# Mutating a minibinder against an MmcQ/YjbR family protein

The target is a predicted DNA-binding protein of the MmcQ/YjbR family from Xanthomonadales.

Target sequence: MAKKASQRDLDSWLGRLPGVSTDVKWGADLCYLVRDKMFCVYCLEGEGKGSLSFKAGEDRFLELTDRPGFVPAPYLARAHWVKLDDTSVLPREELQALLRQAYDLIVAKLPKKVQKELAAG

Starting binder: MSEEKDKLLEEALEVVDQYADPDSDDAVWAKYSAYKMAKGMTPEELKEYLEKFVEEFKEYIEKQ

In silico complex, binder last:
């Protein structure tokens, strides 16, 4: 089992990505966004504390949900979001790569001029 | 989530998927919001909330 990902870990991994902002919604859900579009949600408090939901994308959704520890995000399966109740089931490098992929999936759908603006920094 | 609340959510969120691409940011935001709000409500409160939520979502999409 790897070490559970903390808010500090997520801020370190995702905060350096171009255009990332954060917002706390629904009282205790830390949302990571790019151009106001969510790609990752971390539960700060309560029953689901420490769980992580993120965009897996159509290409990887079935692969990821077949793995131990992953489920379709509640009511978001058709959006191809997954939920990981316990982040320690993955090596930290793999988790970081999956979250980078979630970010890239959102960015790829933005207008090309916006993508260029994000790349210029 | 109780079976009663789960049924209410599934019915309302099917409407969300009819009015927007299920993979769109609007649909994701709407479904995530409804799911998170439902946790703190009784089934009766949730039913009233979802009726208003769905009407507001339709109006939002129609104005886009």
């Amino acid at each position: 089992m790897a070490k559970k990902a903390s808010q500090r870990d997520l801020d370190s991994w995702l905060g350096r990505l171009p255009g990332v902002s954060t917002d706390v919604k629904w009282g205790a859900d830390l949302c990571y966004l790019v151009r106001d579009k969510m790609f990752c949600v971390y539960c700060l408090e309560g029953e689901g504390k420490g769980s992580l939901s993120f965009k897996a994308g159509e290409d990887r959704f079935l692969e990821l949900t077949d793995r131990p520890g992953f489920v379709p995000a509640p009511y978001l399966a058709r959006a191809h979001w997954v939920k990981l109740d316990d982040t320690s089931v993955l090596p930290r490098e793999e988790l970081q790569a999956l979250l980078r992929q979630a970010y890239d999936l959102i960015v790829a759908k933005l207008p090309k001029k916006v993508q260029k603006e994000l790349a210029a920094g | 989530m109780s079976e009663e609340k789960d049924k209410l959510l599934e019915e309302a969120l099917e409407v969300v998927d009819q009015y927007a691409d299920p993979d769109s940011d609007d649909a994701v935001w709407a479904k995530y919001s409804a799911y998170k709000m439902a946790k703190g409500m009784t089934p009766e409160e949730l039913k009233e909330y979802l009726e208003k939520f769905v009407e507001e979502f339709k109006e939002y999409i129609e104005k886009q």

All structures and binding outcomes here are computed predictions, with no experimental measurements behind them.

## Round 1: E10K/L13E/D17Q

The E10K/L13E/D17Q mutant is predicted to bind less avidly than the starting design. In the binder's first helix, Glu10 and Leu13 originally pack against target Tyr75, and Asp17 forms a salt bridge with target Arg78. None of the replacements holds a steady contact, and the binder docks differently. Losing both nonpolar packing and a charge pair is a plausible cause. The starting design remains the current lead.

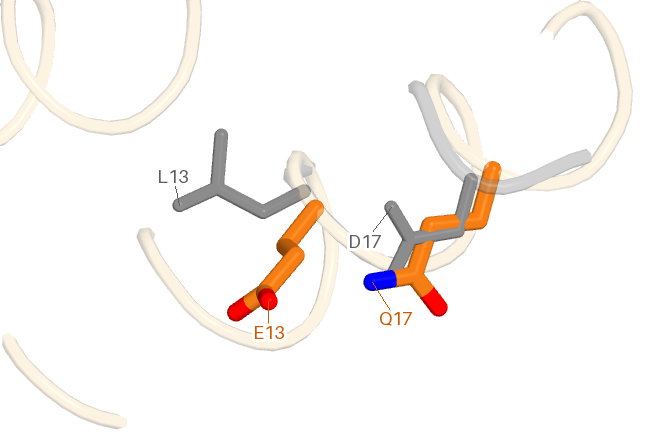
D17Q and L13E, with the old binder laid onto the new pose, old side chains gray and new ones orange; target residues, blue elsewhere, are too distant to draw. Throughout, dashed lines are the polar contacts of just the one model drawn; the text follows the consensus of the predictions, so the two can differ.

## Round 2: P22D/W29E/Y35N

P22D/W29E/Y35N is modelled as a looser binder than the current lead. In the binder's loop, replacing Pro22 ends its contact with target Arg78. In the second helix, Glu29 keeps the tryptophan's target neighbors, Lys25, Trp26 and Met38, and adds a salt bridge to Lys25. Asn35 touches target Tyr75 but loses Pro74. The new charge pair may not repay the loss of two aromatic surfaces, and the mutations are dropped.

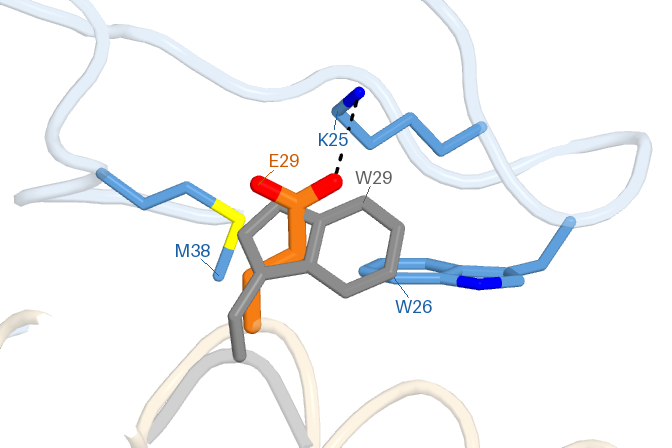
W29E with target Lys25, Trp26 and Met38.

## Round 3: E14D

Under E14D, predicted binding is better. Glu14, in the binder's first helix, has no steady target contact, whereas Asp14 forms a salt bridge with target Arg78. The shorter side chain appears to place the same charge more usefully. Binder Tyr32 loses touch with target Ser53, but this mutant becomes the current lead.

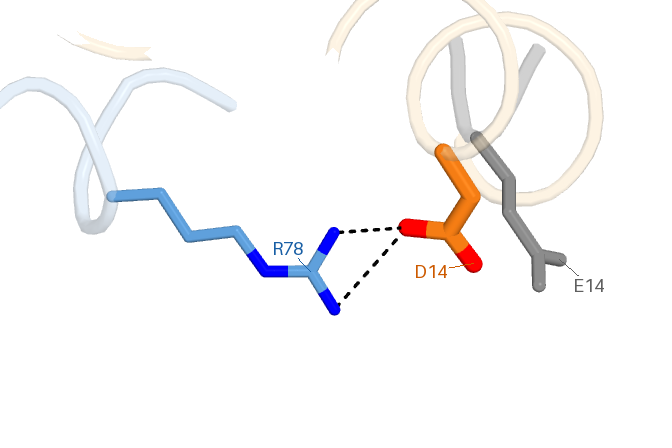
E14D with target Arg78.

## Round 4: P22A

Swapped into the current lead, P22A does little to predicted binding. Alanine rests against target Arg78 as proline does, suggesting that this loop contact does not need the ring. Pro22 stays.

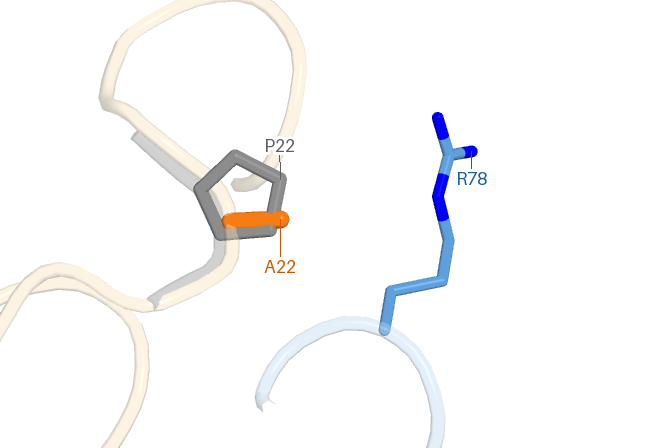
P22A with target Arg78.

## Round 5: D23Q

D23Q is expected to weaken binding greatly. Asp23, in the binder's loop, forms salt bridges with target Lys55 and Lys109 and packs against Ala79. Neutral glutamine only grazes target Arg78, and the pose changes. The negative charge probably helps position the binder, so Asp23 is kept.

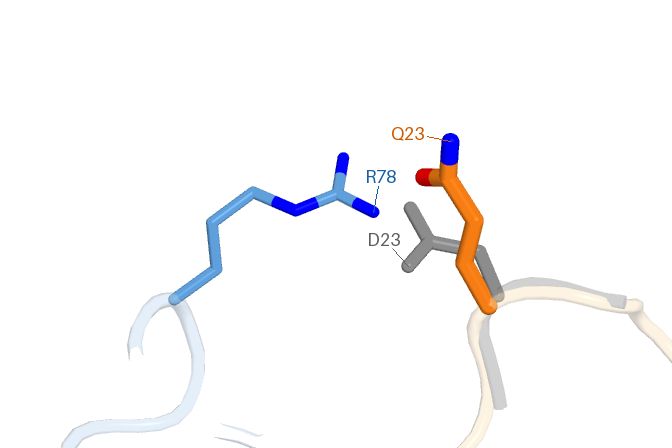
D23Q with target Arg78, the old binder laid onto the new pose.

## Round 6: D23F

The D23F mutant is predicted to bind far less avidly than the current lead. Phenylalanine lies against target Arg78 in an altered pose, and both lysine salt bridges are gone. Nonpolar bulk seems a poor substitute for the carboxylate, and the lead is unchanged.

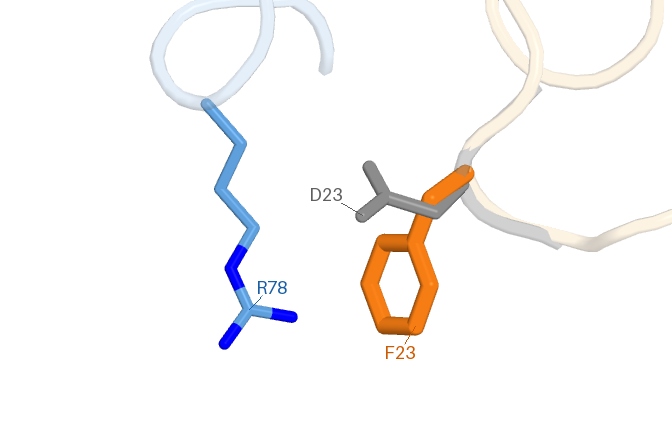
D23F with target Arg78, the old binder laid onto the new pose.

## Round 7: Y32M

Y32M is modelled as a much tighter binder than the current lead. Tyr32, in the binder's second helix, sits among target Trp26, Met38, Val41, Leu76 and Trp81, and methionine keeps all but Val41. Binder Trp29 now reaches target Leu33 and hydrogen-bonds to the Asp36 backbone, while binder Ser33 hydrogen-bonds to target Trp26. A flexible side chain in this hydrophobic patch may let its neighbors settle more closely. Met32 is carried forward.

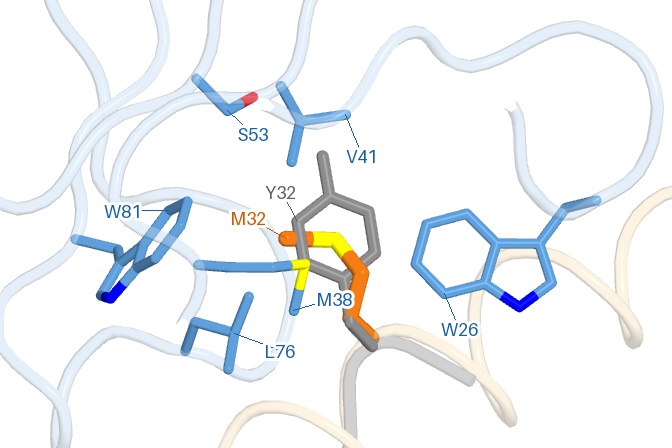
Y32M with target Trp26, Met38, Val41, Ser53, Leu76 and Trp81.

## Round 8: K31Y

Under K31Y, predicted binding is about the same. Lys31, in the binder's second helix, touches target Leu76, and tyrosine extends this to Arg78 and Ala79. Binder Glu10 gains a salt bridge to Arg78, but binder Asp23 loses its bridge to target Lys109 and Ser33 loses its hydrogen bond. Gains and losses may cancel. Lys31 stays.

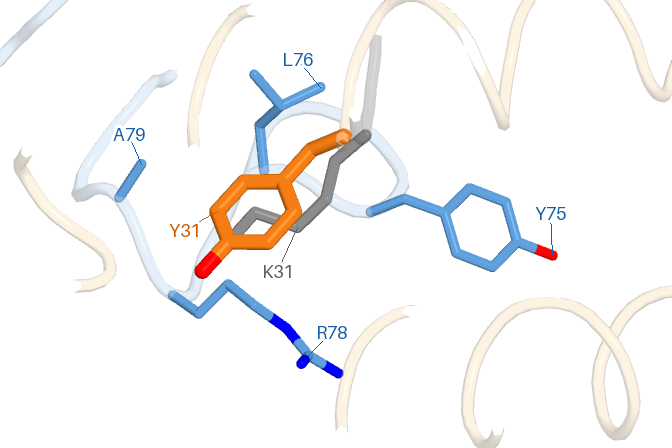
K31Y with target Tyr75, Leu76, Arg78 and Ala79.

## Round 9: D23G

Introducing D23G impairs predicted binding. The salt bridges to target Lys55 and Lys109 disappear, as does a backbone hydrogen bond to Lys109, and glycine only brushes Lys55, Arg78 and Ala79. Polar, bulky and minimal replacements all fare worse than aspartate, which points to its charge as the useful feature. Asp23 is retained.

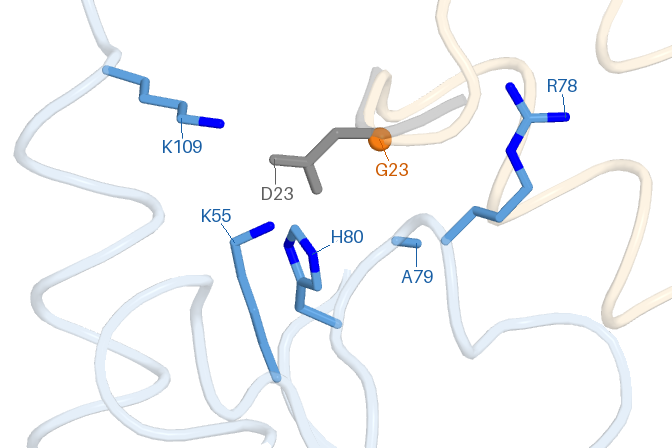
D23G with target Lys55, Arg78, Ala79, His80 and Lys109.

## Round 10: S33T

S33T is expected to leave binding much as it is. In the binder's second helix, threonine still packs against target Trp26 but lacks serine's hydrogen bond, and binder Met37 loses contact with the same ring. Neither interaction appears essential. The lead keeps Ser33.

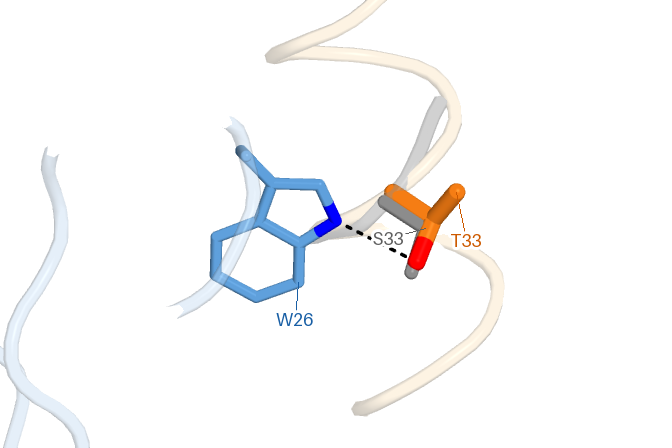
S33T with target Trp26.

## Round 11: V28T

The V28T mutant is predicted to bind about as well as the current lead. Threonine, similar in shape to valine, preserves the second helix's contact with target Trp81 and adds Ala79. Binder Trp29 and Ser33 lose hydrogen bonds, with little apparent cost. Val28 stays.

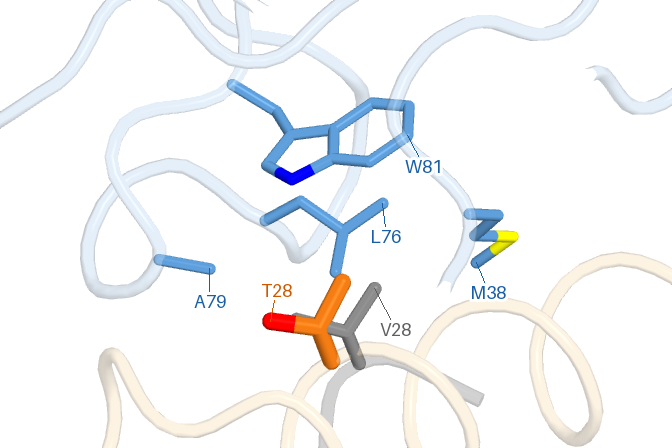
V28T with target Met38, Leu76, Ala79 and Trp81.

## Round 12: K31R

K31R is on par with the current lead in computed binding. Arginine keeps the contact with target Leu76 and hydrogen-bonds to the Tyr75 backbone, but brings its positive charge near target Arg78. Repulsion may offset the new bond, and the mutation is not adopted.

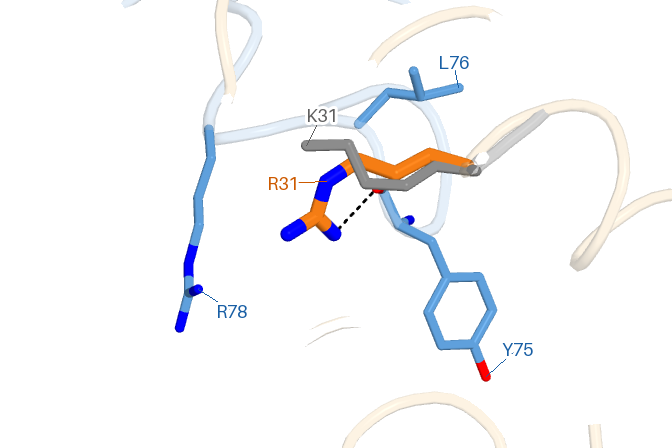
K31R with target Tyr75, Leu76 and Arg78.

## Round 13: P22A/K31Y/M32Y

Under P22A/K31Y/M32Y, predicted binding is much worse. Ala22 makes only glancing contact with target Arg78, while Tyr31 packs against Leu76 and Arg78. Tyr32 gains target Val41 and a hydrogen bond to Asp29 but loses Trp81. Binder Trp29 and Ser33 also lose interactions with target Trp26. Undoing Y32M may contribute, though the contacts do not clearly explain so large a drop. The lead is unchanged.

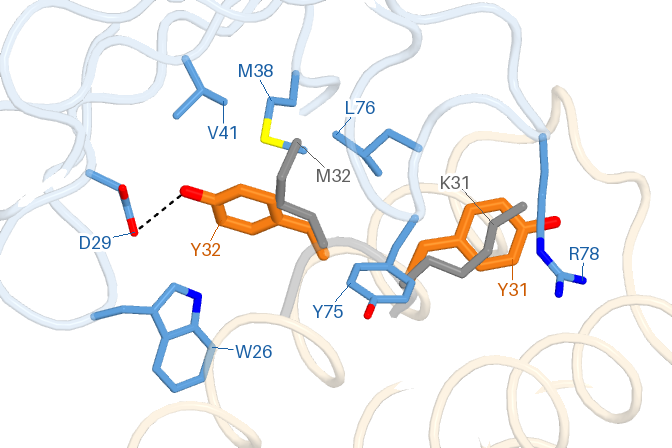
M32Y and K31Y with target Trp26, Asp29, Met38, Val41, Tyr75, Leu76 and Arg78.

## Round 14: S33D

Placed in the current lead, S33D hardly alters predicted binding. Aspartate keeps the hydrogen bond to target Trp26, but positions 33 and 37 of the binder no longer pack against that ring. This site seems to accept several small polar residues. Ser33 stays.

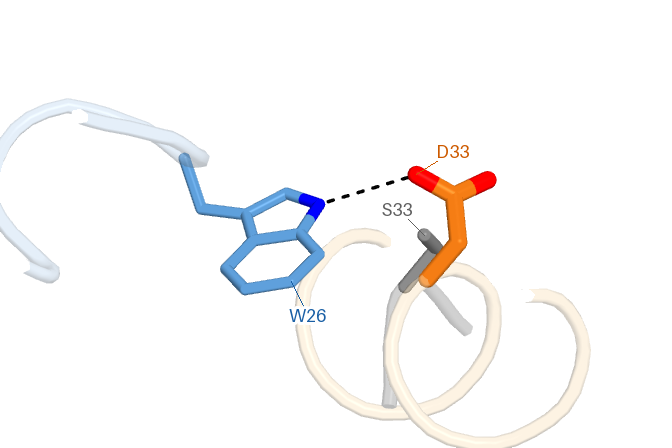
S33D with target Trp26.

## Round 15: P22L/M32F/S33A

P22L/M32F/S33A is expected to weaken binding sharply. Leu22 still touches target Arg78, Phe32 adds Val41 and Ser53 to methionine's contacts, and Ala33 meets Trp26 without a hydrogen bond. Meanwhile, binder Asp23 loses its salt bridge to target Lys55, and binder Trp29 loses target Leu33 and Asp36. These indirect losses may outweigh the added packing, but no single mutation can be blamed. All three are dropped.

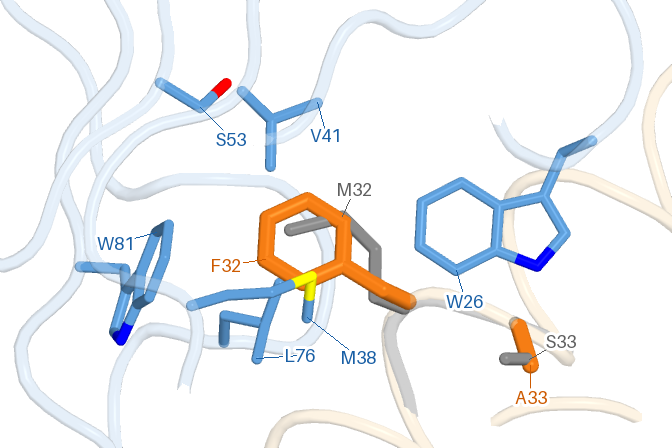
M32F and S33A with target Trp26, Met38, Val41, Ser53, Leu76 and Trp81.

## Round 16: W29I/S33W/K36I

The W29I/S33W/K36I mutant is predicted to bind far less avidly than the current lead. Ile29 retains only faint traces of the tryptophan's broad contacts. Trp33 lies against target Lys25 and Met38 instead of Trp26. Ile36 cannot form lysine's salt bridge to target Asp29, although binder Lys39 picks one up. With binder Met32 also leaving Trp26, the second helix appears to lose its hold on that ring. The lead stands.

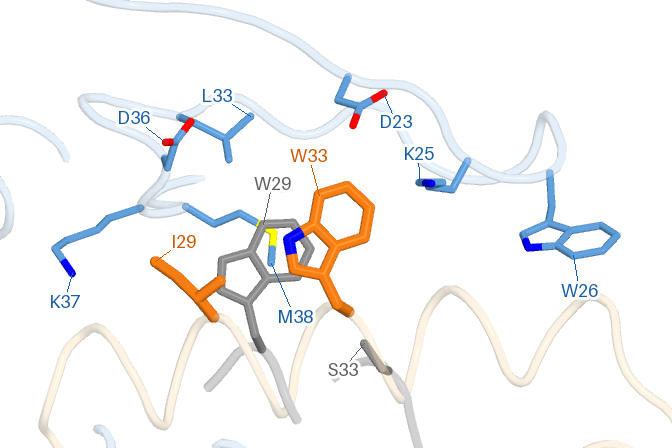
W29I and S33W with target Asp23, Lys25, Trp26, Leu33, Asp36, Lys37 and Met38.

## Round 17: K31Y/M32Y/S33T

K31Y/M32Y/S33T is modelled as a tighter binder than the current lead. Tyr31 spreads over target Leu76, Arg78 and Ala79. Tyr32 gives up target Trp81 but hydrogen-bonds to Asp29, and Thr33 only skims Trp26. Binder Glu10 gains a salt bridge and a backbone hydrogen bond to target Arg78, while binder Asp23 loses Lys109. This mutant becomes the current lead.

Round 13 has the same tyrosines with P22A instead of S33T, and each of those two mutations is roughly neutral alone. The effects seem to depend on the combination, in a way the contacts do not resolve.

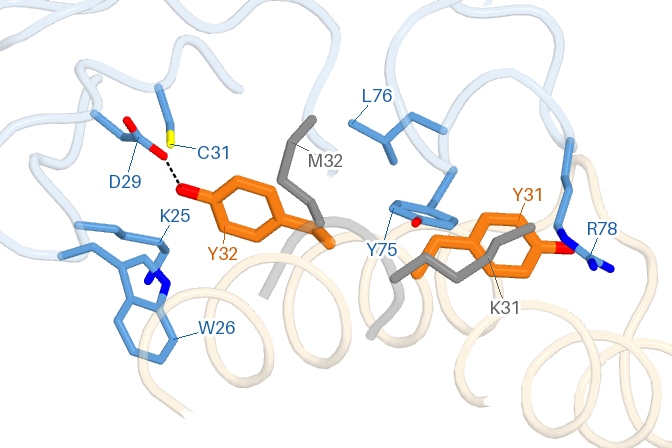
M32Y and K31Y with target Lys25, Trp26, Asp29, Cys31, Tyr75, Leu76 and Arg78.

## Round 18: L13Y

Under L13Y, predicted binding is much worse. Leu13, in the binder's first helix, packs against target Tyr75 and Arg78. Tyrosine keeps the Arg78 contacts but loses Tyr75, as do binder Met1 and Asp6. The larger ring probably disturbs how this helix sits against Tyr75, so Leu13 is kept.

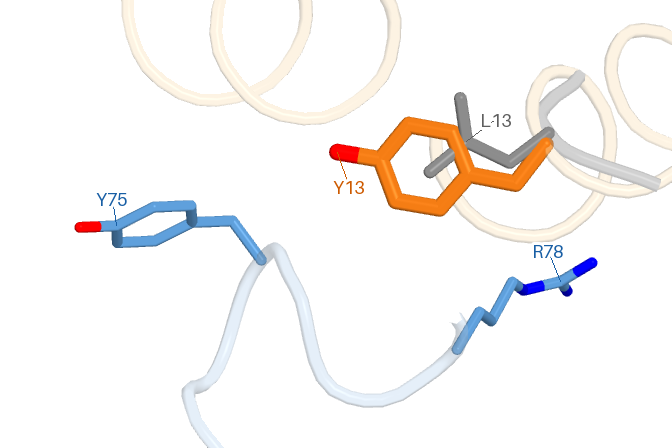
L13Y with target Tyr75 and Arg78.

## Final design

The best design is the round 17 mutant, which differs from the start by E14D/K31Y/S33T, with position 32 back to tyrosine. It is predicted to bind far better than the starting design, through a confidently modelled interface.

Final binder: MSEEKDKLLEEALDVVDQYADPDSDDAVWAYYTAYKMAKGMTPEELKEYLEKFVEEFKEYIEKQ

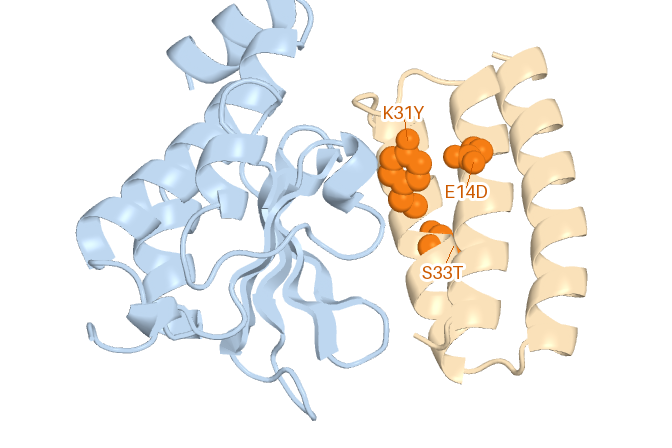
The final complex, with the target pale blue, the binder pale orange and side chains that differ from the start as orange spheres.

## What the target wants

Around target Tyr75, the predictions favor leucine at binder position 13, supported by Asp6, Leu9, Glu10 and Tyr35. Target Arg78 suits acidic partners, supplied by binder Glu10, Asp14 and Asp17. In the binder's loop, the predictions favor aspartate at 23, paired with target Lys55.

On the second helix, the favored designs keep a large aromatic at 29 against target Lys25, Leu33 and Met38, and lysine at 36 opposite target Asp29, though neither position is mutated alone. Position 32 needs to cover target Trp26, Met38 and Leu76. Methionine does better as a single change, while tyrosine does well alongside Tyr31 and Thr33. Binder positions 22, 28, 31 and 33 tolerate the single substitutions tried.

The predictions argue against removing the charge at 23, putting tyrosine at 13, or stripping the second helix of its aromatic contacts. They also caution against assuming that extra contacts help, or that individually harmless mutations stay harmless in combination.